# Editing an antibody Fv against a DsrE family protein

The target is a DsrE family protein from *Peptococcus simiae*.

Target sequence: MDIIFHVDELGRFGTCLGNVYNTLKYFETHGLSGQLEIVVNAQAVQGLTSAGAEDQGFAGELQAYMQEGVAVLACKNALTGQNIAPDQLLPGVQVVEAAIIEMAQKQAAGYAYIRP

Starting Fv, numbered sequentially along each chain: VH: QVQLQQSDAELVKPGASVKISCKASGYILKNAQMHWVKQKPEQGLEWIGYIKPENGNTKYNEKFKGKATLTADKSSSTAYMQLNSLTSEDSAVYFCKMGAFSYWGQGTTLTVSS VL: DIVMTQSQKFMSTSLGNRVSVTCKASQNVDNMLAWFQQKPGQSPKTLIYSVSKRASGVPDRFTGSGSGTDFTLTINNVQSEDLAEYFCQQYSGELRTFGGGTKLEIK

The two are predicted to dock like this:
């Protein structure tokens, strides 16, 4: 089971991280496998900078989930529009050219789309 | 539940090489990281590095570059650590650890003795 | 390297008591801090990640707190099975580093 979580509002990041935790726990208890991804665009990309993730208090969760195998992707168009340089991102965050295309491609590949 | 089964204890001579295995079973995300940790009595825990078994990508603690080589066989869900040019300083228990919700293997004791 | 210091090498307590294990980082590690439990003769087990988030199956009597450089693992209502060594670990950079450990003894 493959899931793409979409965050486009900074205030929804906490709910997304809770949903990821519950999904990982559900997969563990039911022996499921797959790929999990968080794709972030709009102003929510501010939460993927090292400073922003610290201010929001979720850097430790993001880093732990990436260690677990969750992919975390930032939209390049959103980063550029907010003057966020790639070296400001938390280590391990990946950049995609456009979040909309990433979401469309993953849904075409059979990922479930969840907007927390 | 994830379980990690490591290969048996090794007794080897100085200068030799050894290859320690860690087989994962149960639930695993495809991109999960397999970490390796060294434990010596009174010296605590040292992080060696990780491998992503899905694609073979590695990161090493610089202290262990040249000493340790991490590989994986994703078809058998098994990660390996090879230790080269063994000395008595390499005598330790070595653990594999997977993911953030972290199950540790049972440990592999390496004894390097002349 | 980020040095993780656990100034309490040994602690002793009684069943039902509350105990706190401290950990100090040599520089800011944000909330990228984990706690591990190692019972005698066993491999380590993750208790806490992200300062305060319990790993799966960890009893709620284990709590974590702190931020930046100063961190605490608190064990409420200590049970006999809590006899172990407790380690902190930072994961904020490319290098993971562990504290020296705190051995908890139960009288």

Nothing here was measured; all structures and outcomes are computed predictions.

## Step 1

With VH F101L + VL S50L, predicted engagement of the target wanes sharply. Originally, VH F101 rests against target Y65 and E68, while VL S50 hydrogen-bonds to the backbone of target E61. Leucine offers neither a ring nor a hydroxyl, but the variant cannot be placed reliably, so the cause is uncertain. The starting design remains the current lead.

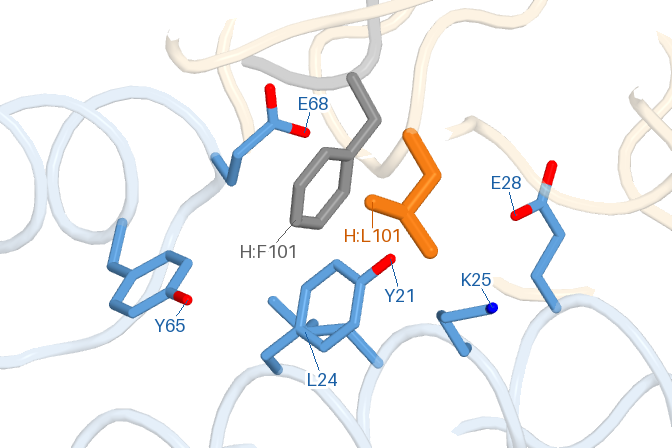
VH F101L near target L24, Y65 and E68, with the old side chain gray, the new one orange and target residues blue. Here and below, any dashes link polar atoms that lie close in one sampled model; the description keeps to bonds found in a majority of the models.

## Step 2

In this binder, VH I28T + VL M32V boosts predicted binding. VH I28 only grazes target S33, whereas threonine meets target F27 and E28 and forms a backbone hydrogen bond with G34. The shorter VL V32 keeps target A59 and Q63 and adds G60, while VL S50 loses its hold on target E61. Smaller side chains may let both loops settle closer. Both edits are carried forward.

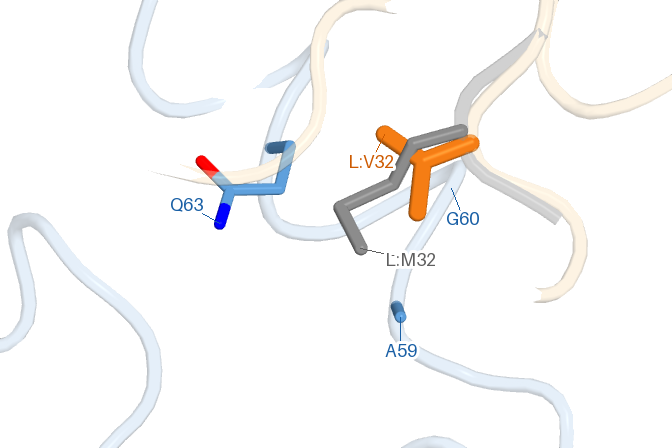
VL M32V beside target A59, G60 and Q63.

## Step 3

The computed change in binding for VH S102G + VL D30L + VL R96L is an increase. VL D30 holds a negative charge beside target E54; leucine removes it and lies against target S50 and E54. Relief of repulsion is plausible, since the other two positions hardly meet the target, but no edit is tested alone. All three join the current lead.

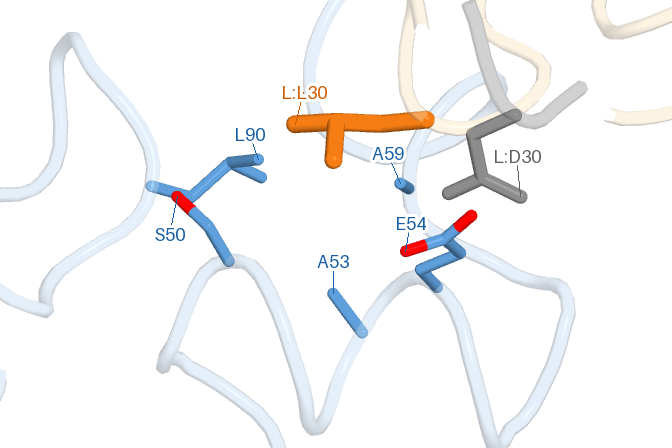
VL D30L beside target S50, E54 and A59.

## Step 4

On trying VH A32P + VH F101L + VL S92Y, modelled binding drops steeply. VH L101 gives up phenylalanine's packing against target A64 and Y65, along with the backbone hydrogen bond to E68. VH P32 meets target E68, but neighbouring VH N31 releases target Q35 and G69. These losses apparently outweigh the new contacts of VL Y92 with target S50, L90 and P91. The current lead stands.

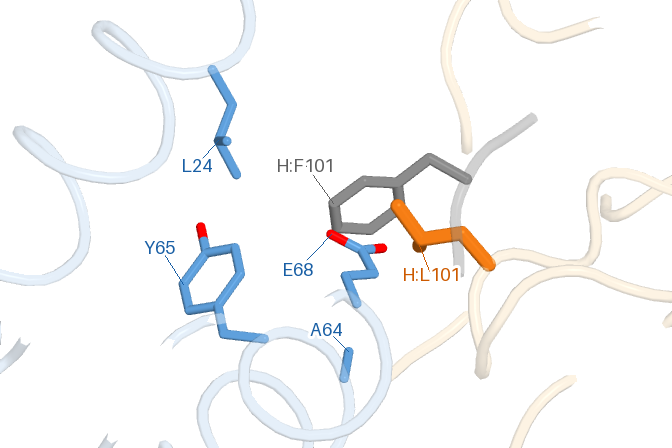
VH F101L near target A64, Y65 and E68.

## Step 5

According to the prediction, VH A100I + VL N31D + VL S92Y makes the binder better at holding the target. VH I100 retains contact with target A64 and E68. VL D31 hydrogen-bonds to the backbone of target A59 and G60, plausibly because a carboxylate suits exposed amide groups. VL Y92 bonds to target S50 and lays its ring against L90 and P91, this time with VH F101 in place. The three edits are kept together.

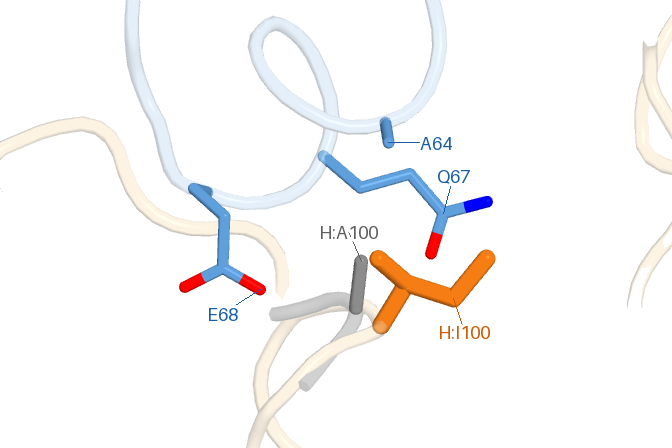
VH A100I beside target A64, Q67 and E68.

## Step 6

With VH F101Q + VL L30T + VL S50N, the binder is expected to grip the target far worse. Polar VH Q101 keeps the backbone bond to target E68 but none of the ring's packing. VL T30 retains target E54 while losing S50 and A59. VL N50 adds a bond to the backbone of target G60, seemingly too little to replace the lost nonpolar contact. The edits are dropped.

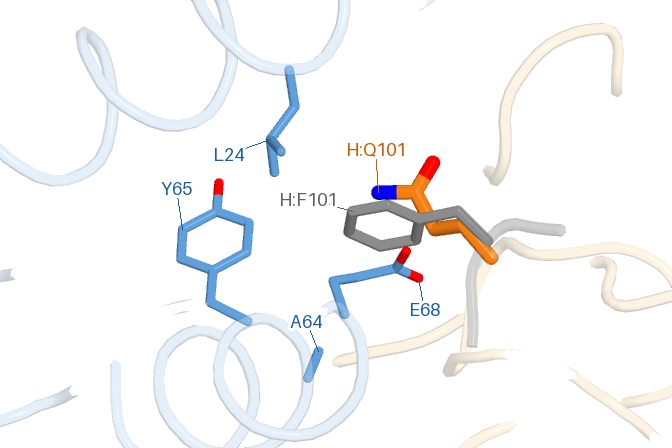
VH F101Q near target A64, Y65 and E68.

## Step 7

Predicted engagement by the VH L29A + VL S50V + VL Y91M variant wanes greatly. VH L29 nestles among target L24, F27, L36, E68 and G69, a patch that alanine looks too short to fill. The VL edits remove hydroxyls, and the hydrogen bonds to the backbone of target G60 and E61 disappear. Damage on either chain could account for the result, and the current lead is unchanged.

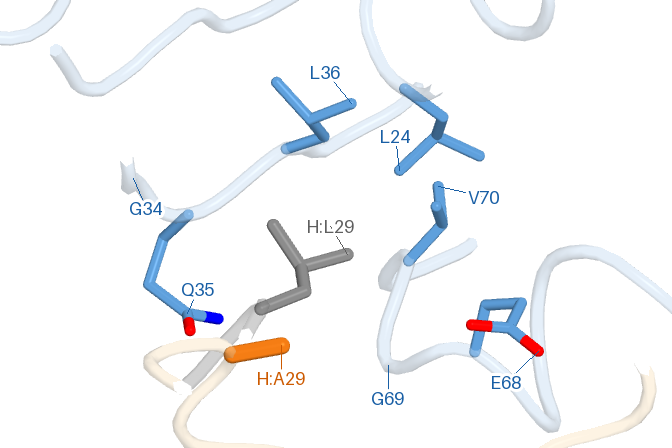
VH L29A among target L24, L36, E68 and G69.

## Step 8

In this binder, VH K30E + VL Y92G reduces computed binding. VH E30 hydrogen-bonds to target Q35 but loses lysine's backbone pairing with target G34. Glycine at VL 92 has no side chain to bond with target S50 or cover L90 and P91. Both losses may contribute, and neither edit is kept.

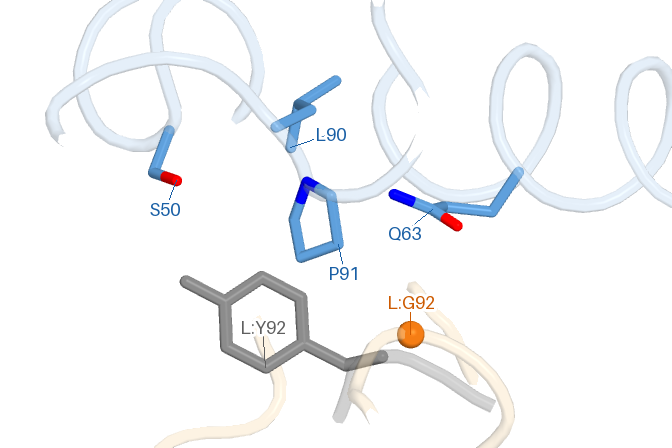
VL Y92G near target S50, L90 and P91.

## Step 9

The predicted change in binding for VH A32P + VH F101L is negligible. VH P32, like alanine, only skims the target. VH L101 loses target A64 but holds Y65 and E68, backbone bond included, so the ring appears dispensable here. This variant differs from that of step 4 only by VH A100I + VL N31D, suggesting that tolerance depends on the surrounding residues. The current lead is retained.

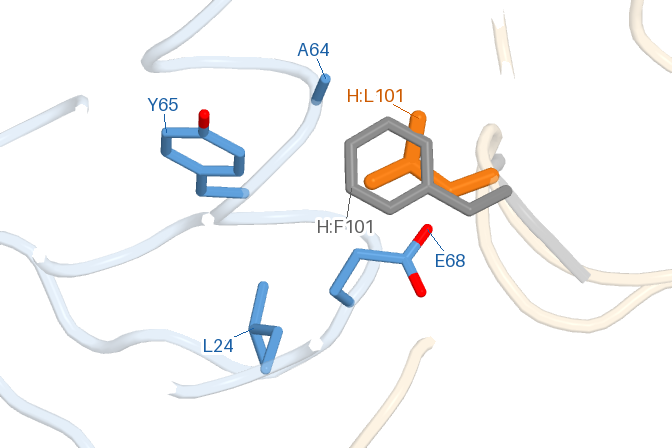
VH F101L beside target L24, A64, Y65 and E68.

## Step 10

On trying VH Y27A + VH G99S + VL L30K, modelled binding drops. VL K30 forms a salt bridge with target E54, and VH A27 meets target G31 and L32. However, VL D31 loses target A59 and sits near the like charge of E54, while VH F101 loses its backbone bond to target E68. The new ion pair seems not to repay these costs, and the edits are set aside.

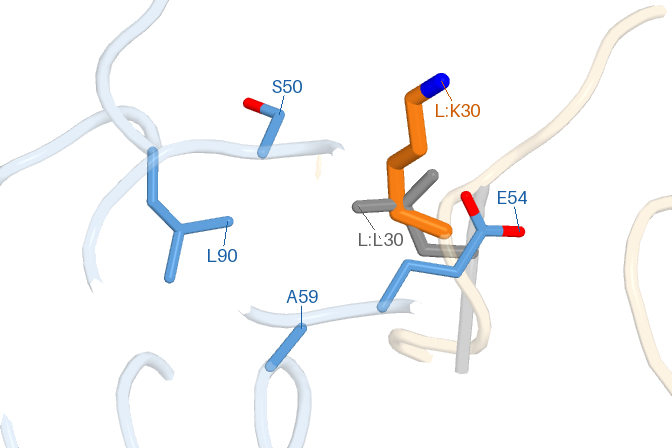
VL L30K beside target S50, E54 and A59.

## Step 11

According to the prediction, VL S50K + VL S56T + VL Y92F makes the binder worse at holding the target. VL K50 gains a salt bridge with target E61, but VL T56 loses serine's hydrogen bond to target K25. VL F92 cannot bond to target S50 and also leaves L90 and P91, hinting that tyrosine's hydroxyl helps seat the ring. None of these edits is carried forward.

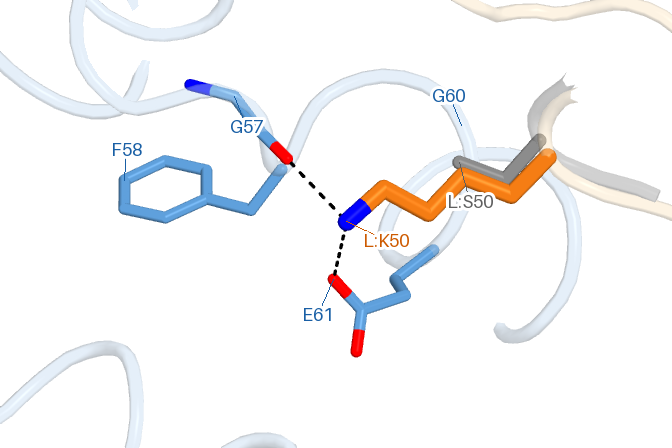
VL S50K near target G57, G60 and E61.

## Step 12

With VH K30R + VH A32I, the binder is expected to grip the target about the same. VH R30 preserves the backbone pairing with target G34 and adds a salt bridge to D2, while VH I32 leans on target E68. The contacts do not explain why these additions bring no gain. The current lead stays.

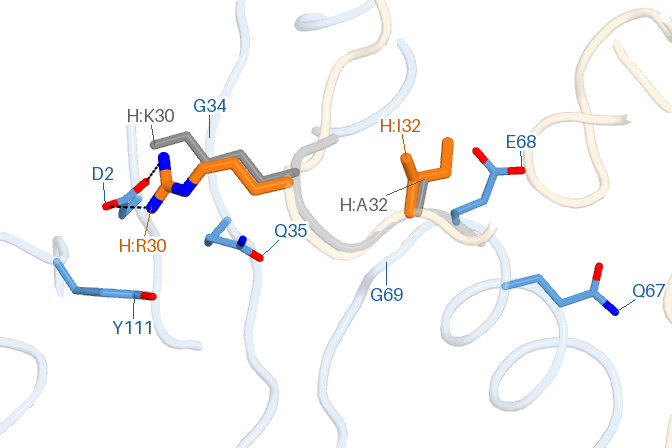
VH K30R + VH A32I near target D2, G34, Q35 and E68.

## Step 13

Predicted engagement by the VH K30D + VH F101I + VL Y91D variant falls sharply. VH I101 keeps phenylalanine's partners, which points suspicion elsewhere. VH D30 loses the backbone pairing with target G34. VL D91 trades tyrosine's contacts with target G60, Q63 and A64 for a hydrogen bond to Q67, perhaps also paying to bury a charge. The edits are discarded.

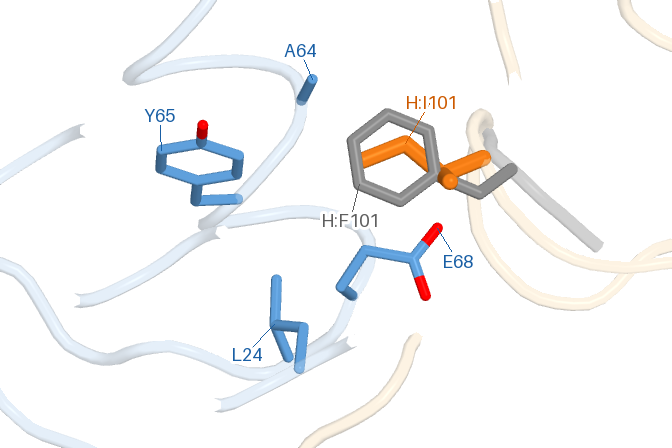
VH F101I beside target A64, Y65 and E68.

## Step 14

In this binder, VH L29V + VH I100P reduces predicted binding. VH V29 still touches target L36, E68 and G69 but falls short of L24 and F27. VH P100 stays against target A64, yet the backbone bond to target E68 vanishes, as expected of a residue without an amide hydrogen. Either loss could matter, and the current lead stands.

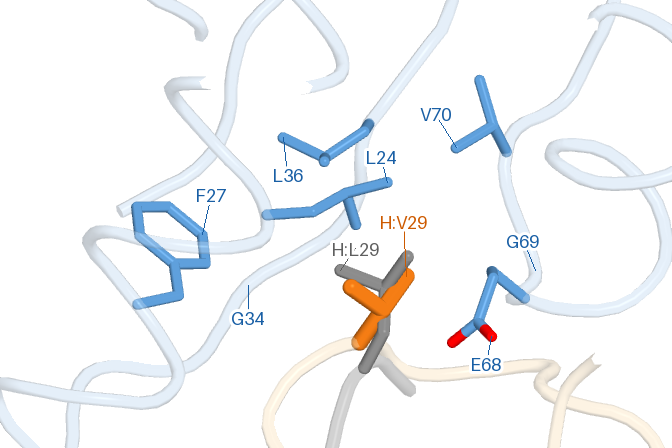
VH L29V among target L24, F27, L36 and G69.

## Step 15

The computed change in binding for VH A32N + VL N28Y + VL Y92S is a large decrease. VH N32 remains marginal, and VL Y28 maintains a hydrogen bond to target E54. VL S92 makes no lasting contact, abandoning target S50, L90 and P91. Losing tyrosine is a likely contributor, although the milder fall with glycine in step 8 suggests that the accompanying edits matter too. Nothing is kept.

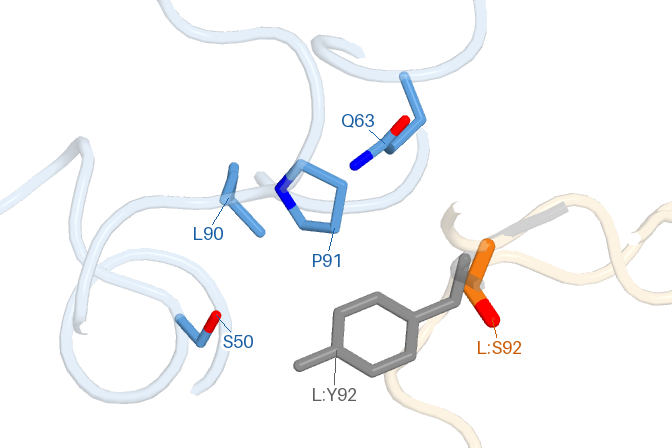
VL Y92S near target S50, L90 and P91.

## Step 16

On trying VL V32W + VL Y91L + VL Y92H, modelled binding drops steeply. No dependable arrangement of the complex emerges, so the new contacts are unknown. Tryptophan may crowd the space valine occupies against target A59, G60 and Q63, just as both tyrosines and their hydroxyls are removed. The current lead is unchanged.

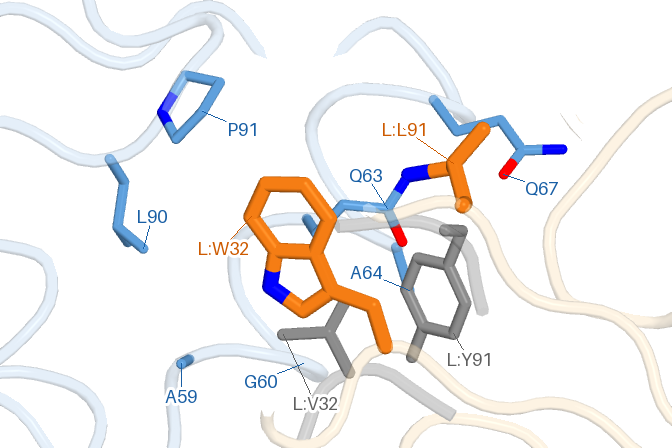
VL V32W + VL Y91L near target A59, G60, Q63 and A64.

## Step 17

According to the prediction, VH Y27V + VH G102L + VL L96R makes the binder worse at holding the target. All three positions merely brush the target before and after. VL Y92 slips off target L90, but the contacts otherwise explain little. The edits are not adopted.

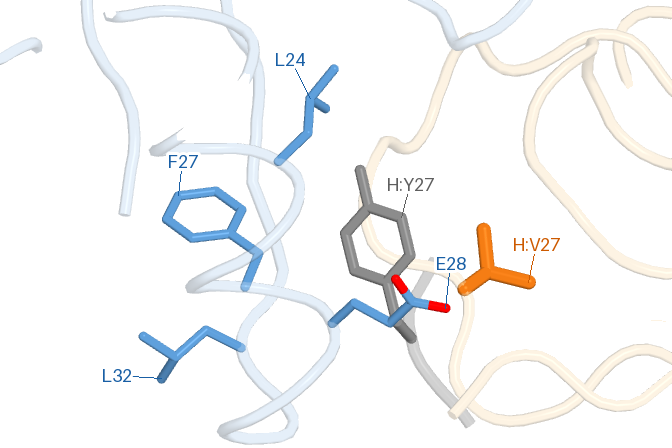
VH Y27V near target F27, E28 and L32.

## The resulting design

The best design is that of step 5, predicted to bind far better than the start. It carries VH I28T + A100I + S102G and VL D30L + N31D + M32V + S92Y + R96L.

Final sequence: VH: QVQLQQSDAELVKPGASVKISCKASGYTLKNAQMHWVKQKPEQGLEWIGYIKPENGNTKYNEKFKGKATLTADKSSSTAYMQLNSLTSEDSAVYFCKMGIFGYWGQGTTLTVSS VL: DIVMTQSQKFMSTSLGNRVSVTCKASQNVLDVLAWFQQKPGQSPKTLIYSVSKRASGVPDRFTGSGSGTDFTLTINNVQSEDLAEYFCQQYYGELLTFGGGTKLEIK

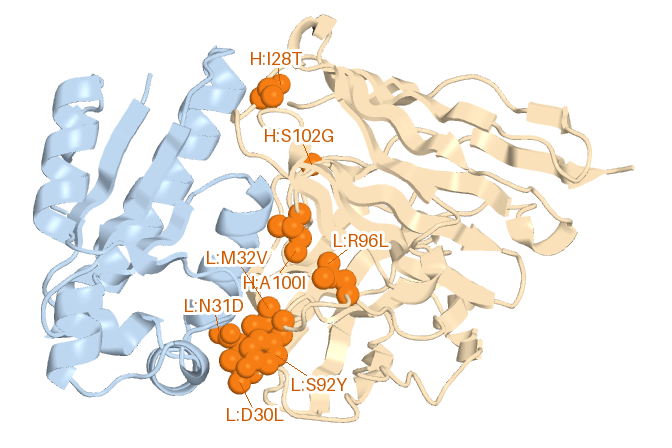
The whole final complex, with the target pale blue, the binder pale orange and side chains that differ from the start as orange spheres.

## What the target wants

Because every step combines edits, preferences at single positions are inferences. On VH, the predictions favor leucine at 29, long enough to reach target L24 and F27 as well as L36. Lysine or arginine at VH 30 preserves the backbone pairing with target G34. VH 100 and 101 suit nonpolar residues that cover target A64 and Y65 while their backbones bond to E68. Phenylalanine is the safest choice at VH 101, with leucine tolerated in only one setting.

On VL, the predictions favor tyrosines at 91 and 92, each combining packing with a hydrogen bond: the first at target G60, Q63 and A64, the second at target S50, L90 and P91. They also favor leucine at VL 30 beside target E54, compact valine at VL 32, and small hydrogen-bonding residues, VL D31 and VL S50, along the target backbone from A59 to E61.

The predictions disfavor designs that shorten VH 29, put an acid at VH 30 or VL 30, place proline at VH 100, make VH 101 polar, enlarge VL 50, or replace VL Y91 or Y92. Added salt bridges do not reliably improve modelled binding, so close packing and backbone hydrogen bonds come first.